# A minibinder and its phage protein target

The target is a phage protein from Alcaligenaceae, and the sequence used here may be just one domain of it.

Target sequence: MSKLTGDDLIWNWVRWTWSGATVGNMEVYVSEEEDYRPINHHHAMEVEAMHAALPWHERMIIIAEYPQKNVMFGQLEGRARMAKALDWIADTTGVALTETEYKLYLGLFRSLVERRLA

Starting binder, 67 residues: SKPLTSDETVKVIAKAYEEAEKNGNKAKIPSAISDFLEANKGELADQFLETLKEFEDDGIDITLEKN

Structure prediction before any mutation:
Amino acid sequence: MSKLTGDDLIWNWVRWTWSGATVGNMEVYVSEEEDYRPINHHHAMEVEAMHAALPWHERMIIIAEYPQKNVMFGQLEGRARMAKALDWIADTTGVALTETEYKLYLGLFRSLVERRLA
Amino acid sequence: SKPLTSDETVKVIAKAYEEAEKNGNKAKIPSAISDFLEANKGELADQFLETLKEFEDDGIDITLEKN
């Protein structure tokens, strides 16, 4: 029906990674769709493969930007989340990314997923 | 000259955008980026162009330097 974005496809992958722990929708986090959204397993497996092919610092960007409620970044907003993620990446990998580099890598991954699956 | 790698291209674009914030939101992107896009015509170039379009939507004026 509506075209899936890269963002939609990545969130589908995240739901897939947590599918055993998934419970009904939370009202606050559901915009116009209050029903359980089905998981597309084919898309999720493709996103998993694309994500696994990334260098560590790029993979960590995606983890930080698509958190579940229980993860380190789930309650942070935009800039605060990015700032924490940049520190985490530098501490873990030694790669010091600027905010613009972070945003570019994020956009590149979203575009890749969308172009391959949508 | 040889086209930049994907990671080098990210760094060049990021630097140009960061300098644009200091210069009234005007980014001068080196012609090496055009060479990269031509050398990687297809999926990779399209990924970059789509991502750059999102940056332009943030109000940054982009000018590609000519060879």

The site is mostly helical. Target Leu104, Tyr105 and Leu108 form a hydrophobic middle, with Thr98, Thr100 and Glu101 toward one end and Ser111, Arg115 and Arg116 toward the other. The binder meets it with helices 1 and 3.

Each candidate mutates the baseline, the best binder so far, and is compared with it. All structures and outcomes are computed predictions, untested by experiment.

## The two contact helices

Problem: Binder Glu50 hydrogen-bonds to target Ser111 and forms a salt bridge with Arg115. Would you expect Glu50Tyr to loosen the binder's hold?

Solution: Yes, the predicted hold loosens greatly, and no reliable pose emerges. Tyrosine probably suffers because it is bulky and has no charge to offer the arginine.

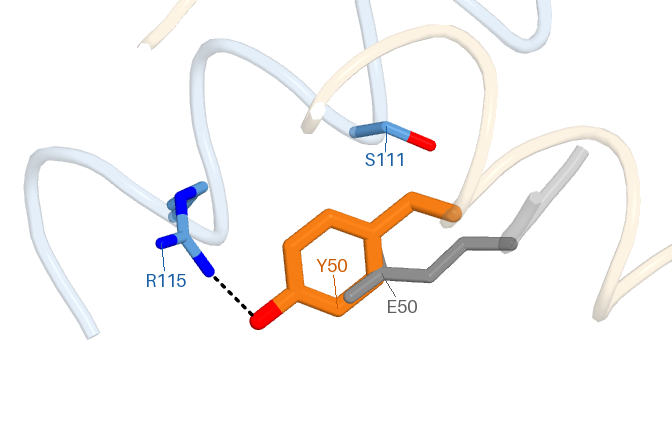
Glu50Tyr, with the old side chain gray, the new one orange, and target Ser111 and Arg115 blue. Throughout, dashed lines are the polar contacts of just the one model drawn; the description keeps to bonds found in a majority of the models.

Problem: Binder Val10 nestles against target Glu101, Leu104 and Tyr105. What happens to affinity when Val10Tyr is introduced?

Solution: Predicted affinity falls sharply, and the binder's placement becomes uncertain. A space that suits valine is likely too tight for an aromatic ring.

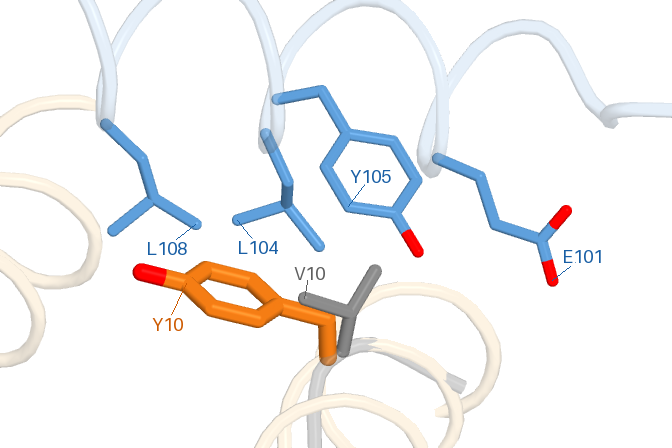
Val10Tyr overlaid on the baseline pose, with target Glu101, Leu104, Tyr105 and Leu108.

Problem: Binder Phe48 rests on target Leu108, and binder Phe55 on target Thr100, Lys103 and Leu104. After Phe48Tyr and Phe55Met, how well does this candidate bind?

Solution: It is predicted to bind far less well, with no dependable pose. One mutation adds a polar hydroxyl to a hydrophobic contact and the other removes a rigid ring; either could be responsible.

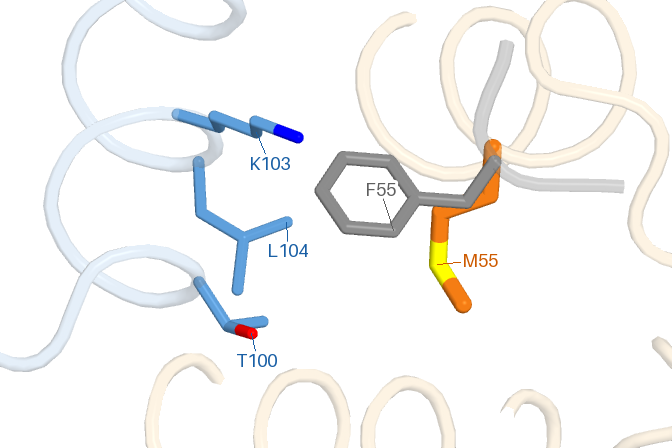
Phe55Met beside target Thr100, Lys103 and Leu104.

Problem: Binder Ala14 lies against target Thr100 and Glu101. Assume Ala14Leu is introduced. Is binding predicted to drop?

Solution: Yes, it is predicted to drop steeply, and the complex cannot be placed reliably. Alanine's methyl group probably allows a close approach that leucine obstructs.

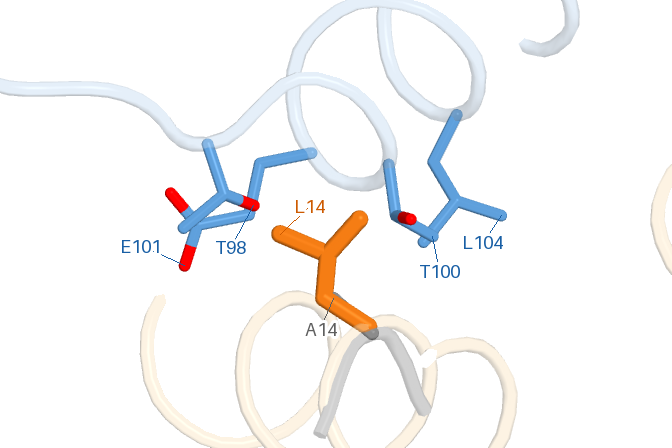
Ala14Leu overlaid on the baseline pose, with target Thr98, Thr100, Glu101 and Leu104.

Problem: Binder Phe55 spans target Thr100, Lys103 and Leu104. Does Phe55Leu alone compromise recognition?

Solution: Yes, modelled recognition is badly compromised, leaving no convincing pose. Leucine is also hydrophobic, which suggests that the ring's size or flat shape matters.

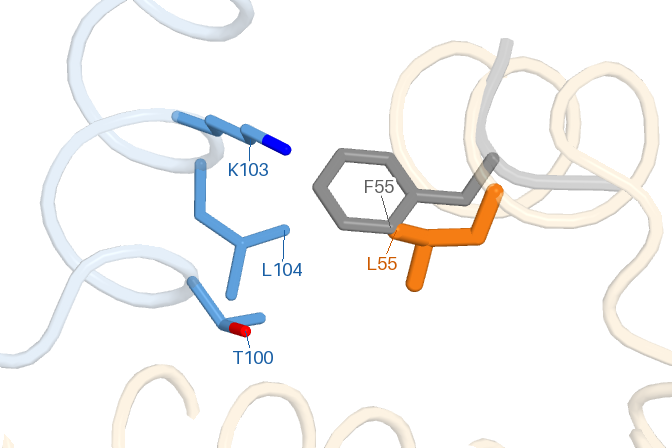
Phe55Leu overlaid on the baseline pose, with target Thr100, Lys103 and Leu104.

Problem: Binder Glu18 touches target Thr98 and Thr100, hydrogen-bonding to the former, while binder Glu43 forms a salt bridge with target Arg116. So if we introduce Glu18Asn and Glu43Ile, does binding go down?

Solution: Yes, predicted binding drops a long way, and the pose is unresolved. Losing the salt bridge is a plausible cause, but the two mutations cannot be judged separately here.

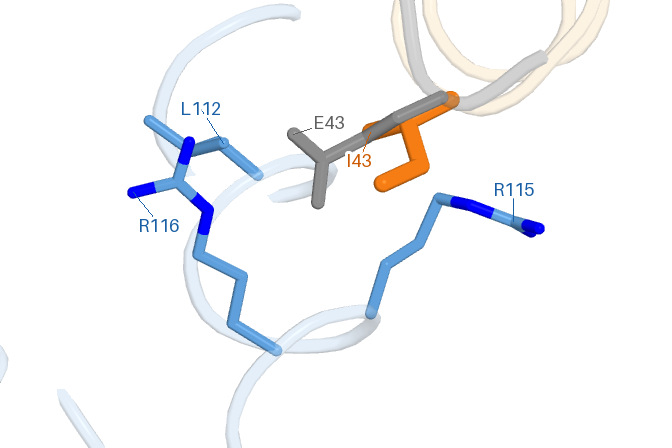
Glu43Ile overlaid on the baseline pose, with target Leu112, Arg115 and Arg116.

Problem: Return to binder Ala14, against target Thr100 and Glu101. Would you expect Ala14Ile to loosen the hold?

Solution: Yes, the computed hold is far looser, with no trustworthy placement. Isoleucine branches closer to the backbone than leucine does, so their shared bulk is the likelier obstacle.

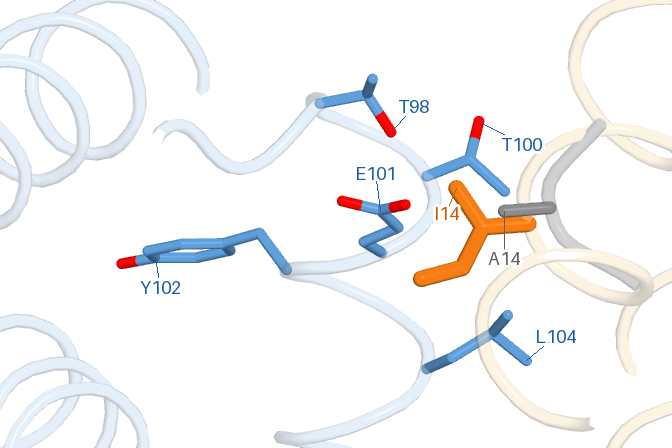
Ala14Ile overlaid on the baseline pose, with target Thr98, Thr100, Glu101, Tyr102 and Leu104.

Problem: Binder Glu18 hydrogen-bonds to target Thr98, and binder Glu50 engages target Ser111 and Arg115. What happens to affinity with Glu18His and Glu50Ile?

Solution: Expected affinity falls heavily, and no clear pose remains. Isoleucine can make neither polar contact at position 50, which may explain the loss, although the histidine could contribute.

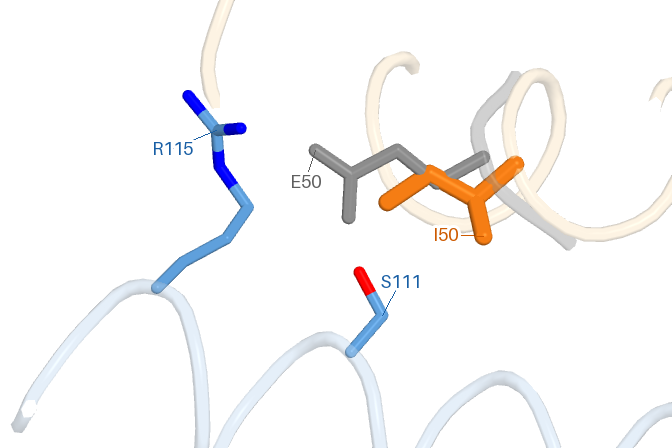
Glu50Ile overlaid on the baseline pose, with target Ser111 and Arg115.

## The patch around target Lys103

Problem: The ring of binder Phe55 covers target Thr100, Lys103 and Leu104. After Phe55Val, how well does the candidate bind?

Solution: Far less well, the prediction says, and its position is uncertain. Valine is even smaller than leucine and probably cannot reach across this patch.

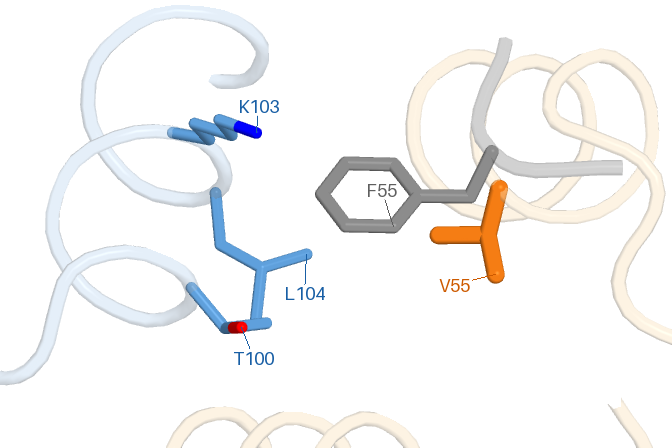
Phe55Val overlaid on the baseline pose, with target Thr100, Lys103 and Leu104.

Problem: Assume Phe55Tyr is introduced, adding a hydroxyl to the ring that touches those same target residues. Is binding predicted to drop?

Solution: Yes, it is predicted to drop severely, again without a reliable pose. A ring alone seems insufficient: the hydroxyl may clash, or become buried without a hydrogen-bond partner.

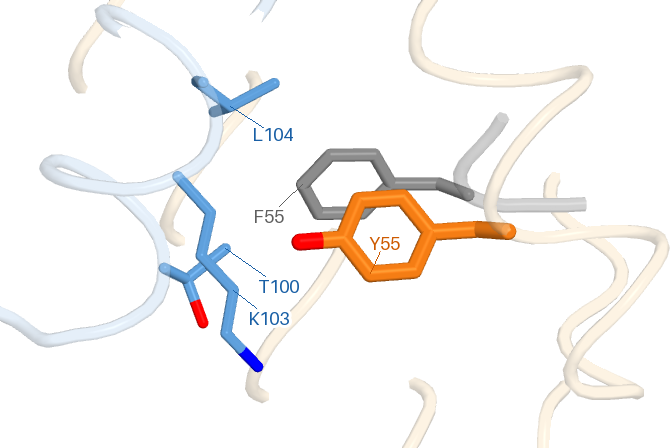
Phe55Tyr overlaid on the baseline pose, with target Thr100, Lys103 and Leu104.

## The charged edges

Problem: Binder Glu50 reaches target Ser111 with a hydrogen bond and Arg115 with a salt bridge. Does Glu50Asp compromise recognition?

Solution: No, predicted recognition improves, and Glu50Asp enters the baseline. Asp50 keeps both interactions and also fits against target Ser111, while binder Glu43 gains contact with target Leu112. The same charge on a shorter side chain may let helix 3 sit more snugly.

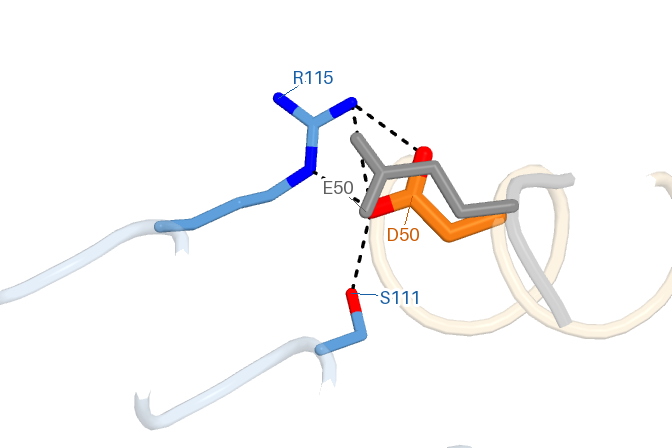
Glu50Asp beside target Ser111 and Arg115.

Problem: Neither binder Ser6, in helix 1, nor binder Ala39, in helix 2, touches the target consistently. So if we introduce Ser6Arg and Ala39Glu, does binding go down?

Solution: No, predicted binding goes up, and both mutations carry forward. Arg6 forms a salt bridge with target Glu58 and leans on target Tyr105, while binder Gln47 gains packing against target Leu108. Glu39 makes no lasting contact. The arginine's new partners offer a plausible explanation, but neither mutation is tested alone.

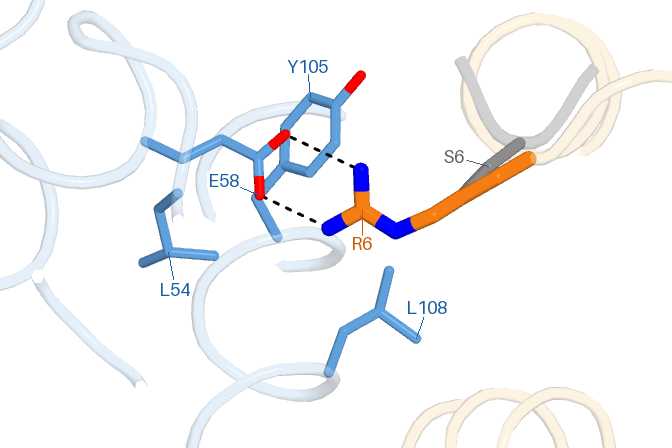
Ser6Arg beside target Leu54, Glu58, Tyr105 and Leu108.

Problem: Binder Arg6 now pairs with target Glu58, and binder Asp46 with target Arg115. Would you expect Arg6Glu and Asp46Tyr to loosen the hold?

Solution: Yes, the modelled hold loosens greatly. Glu6 touches target Leu108 but puts a negative charge near target Glu58, and Tyr46 rests on target Arg115 without a salt bridge. Hydrogen bonds also vanish between binder Glu18 and target Thr100, and between binder Thr51 and the backbone of target Gly107 and Leu108. Repulsion and lost charge pairing probably unsettle the interface, though each mutation's share is unknown.

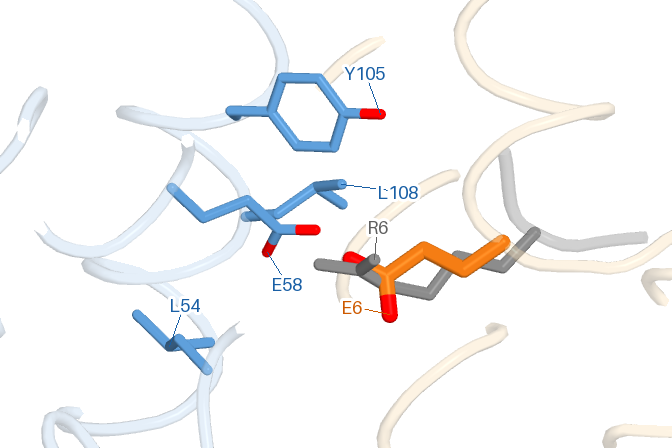
Arg6Glu beside target Leu54, Glu58, Tyr105 and Leu108.

## Around target Thr100 and Leu104

Problem: Binder Tyr17 sits against target Thr100. What happens to affinity when Tyr17Ile is introduced?

Solution: Predicted affinity rises, and Tyr17Ile joins the baseline. Ile17 touches the same threonine, so the contacts do not explain the gain. A compact hydrophobic side chain may simply fit better there.

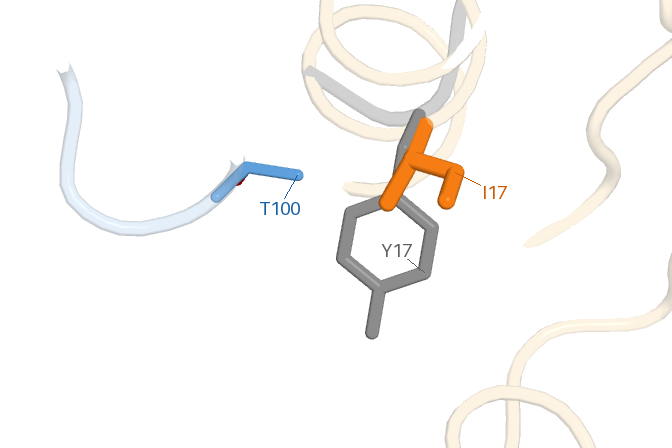
Tyr17Ile beside target Thr100.

Problem: Binder Glu18 hydrogen-bonds to target Thr98 and lies against both it and Thr100. After Glu18Tyr, how well does the candidate bind?

Solution: It is expected to bind about as well as before, so the baseline stays. Tyr18 has no persistent target contact, suggesting that the glutamate's contacts are dispensable here. That casts suspicion on Glu43Ile and Glu50Ile in the earlier pairs, although those involve a different baseline and other replacements at position 18.

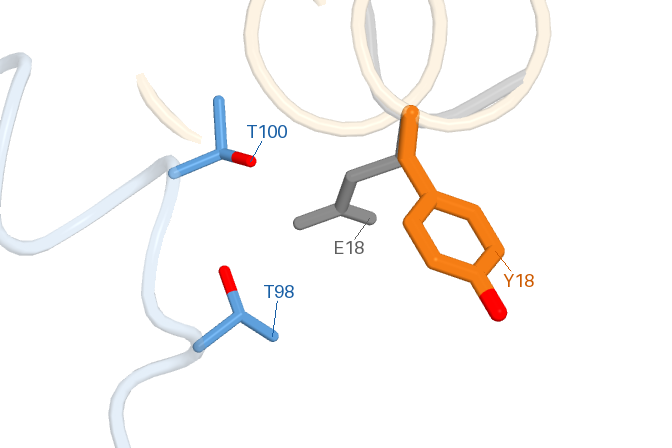
Glu18Tyr beside target Thr98 and Thr100.

Problem: Binder Ile13 presses against target Leu104. Assume Ile13Leu is introduced. Is binding predicted to drop?

Solution: No, it is predicted to stay roughly level, and the baseline keeps Ile13. Leu13 only grazes target Leu104, and binder Glu43 loses contact with target Leu112. Neither change seems costly, perhaps because other binder residues still cover both leucines.

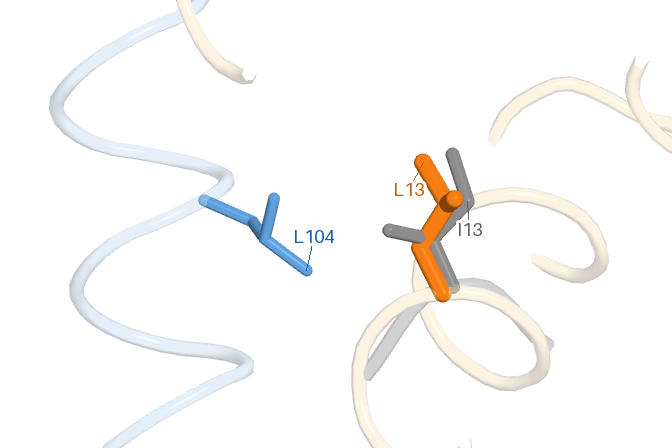
Ile13Leu beside target Leu104.

Problem: Binder Glu43 touches target Leu112 and pairs with Arg116, while binder Phe55 covers target Thr100, Lys103 and Leu104. Do Glu43Trp and Phe55Met compromise recognition?

Solution: Yes, predicted recognition suffers, and neither mutation is kept. Trp43 lies against target Arg115 and Arg116 without a salt bridge, and Met55 reaches only target Leu104. The lost charge pair, the reduced coverage or both could account for this.

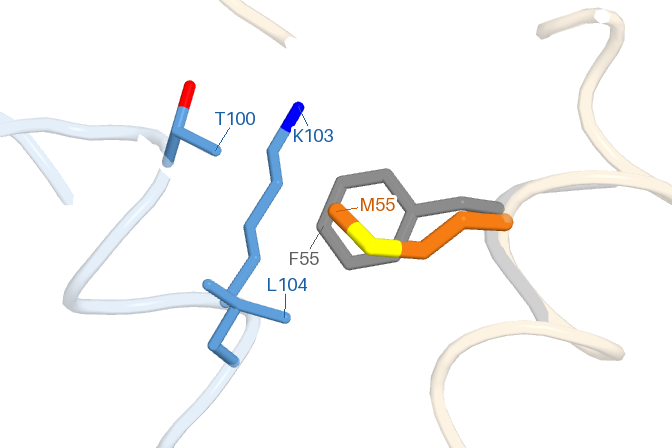
Phe55Met beside target Thr100, Lys103 and Leu104.

## The whole interface

The best design in the series carries Ser6Arg, Tyr17Ile, Ala39Glu and Glu50Asp. It ranks far above the start, and its interface is predicted with confidence.

Final sequence: SKPLTRDETVKVIAKAIEEAEKNGNKAKIPSAISDFLEENKGELADQFLDTLKEFEDDGIDITLEKN

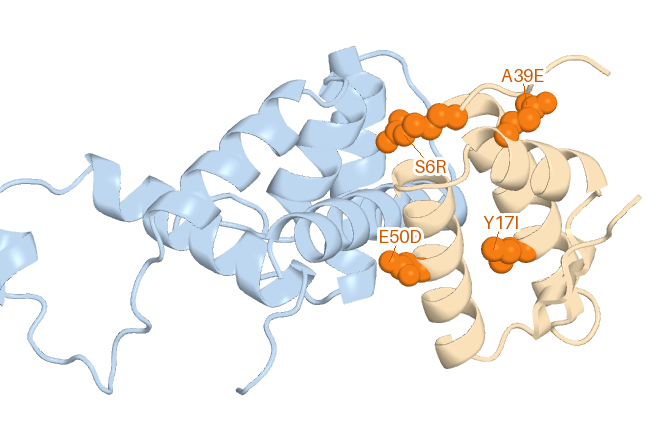
The final complex, with the target pale blue, the binder pale orange and side chains that differ from the start as orange spheres.

What, then, does this target want from a binder? Around target Thr100 and Leu104, the predictions favor hydrophobic side chains of closely matched size: binder Val10, Ala14, Ile17 and Phe55. Position 13 accepts isoleucine or leucine, and position 18 can give up its contacts at little apparent cost. Binder Gln47, Phe48 and Thr51 complete the surface around target Leu108, though none is tested alone.

At the edges, the predictions favor complementary charge. Aspartate outperforms glutamate at binder position 50, facing target Ser111 and Arg115. The best design also pairs binder Glu43 with target Arg116, binder Asp46 with target Arg115 and binder Arg6 with target Glu58, though the evidence for these comes from paired mutations. Binder Lys11 adds an untested salt bridge to target Glu101.

The predictions argue against tyrosine at position 10, bulky branched residues at 14, a smaller side chain or an added hydroxyl at 55, and combinations that remove the acids facing the target's arginines or bring another acid toward its Glu58.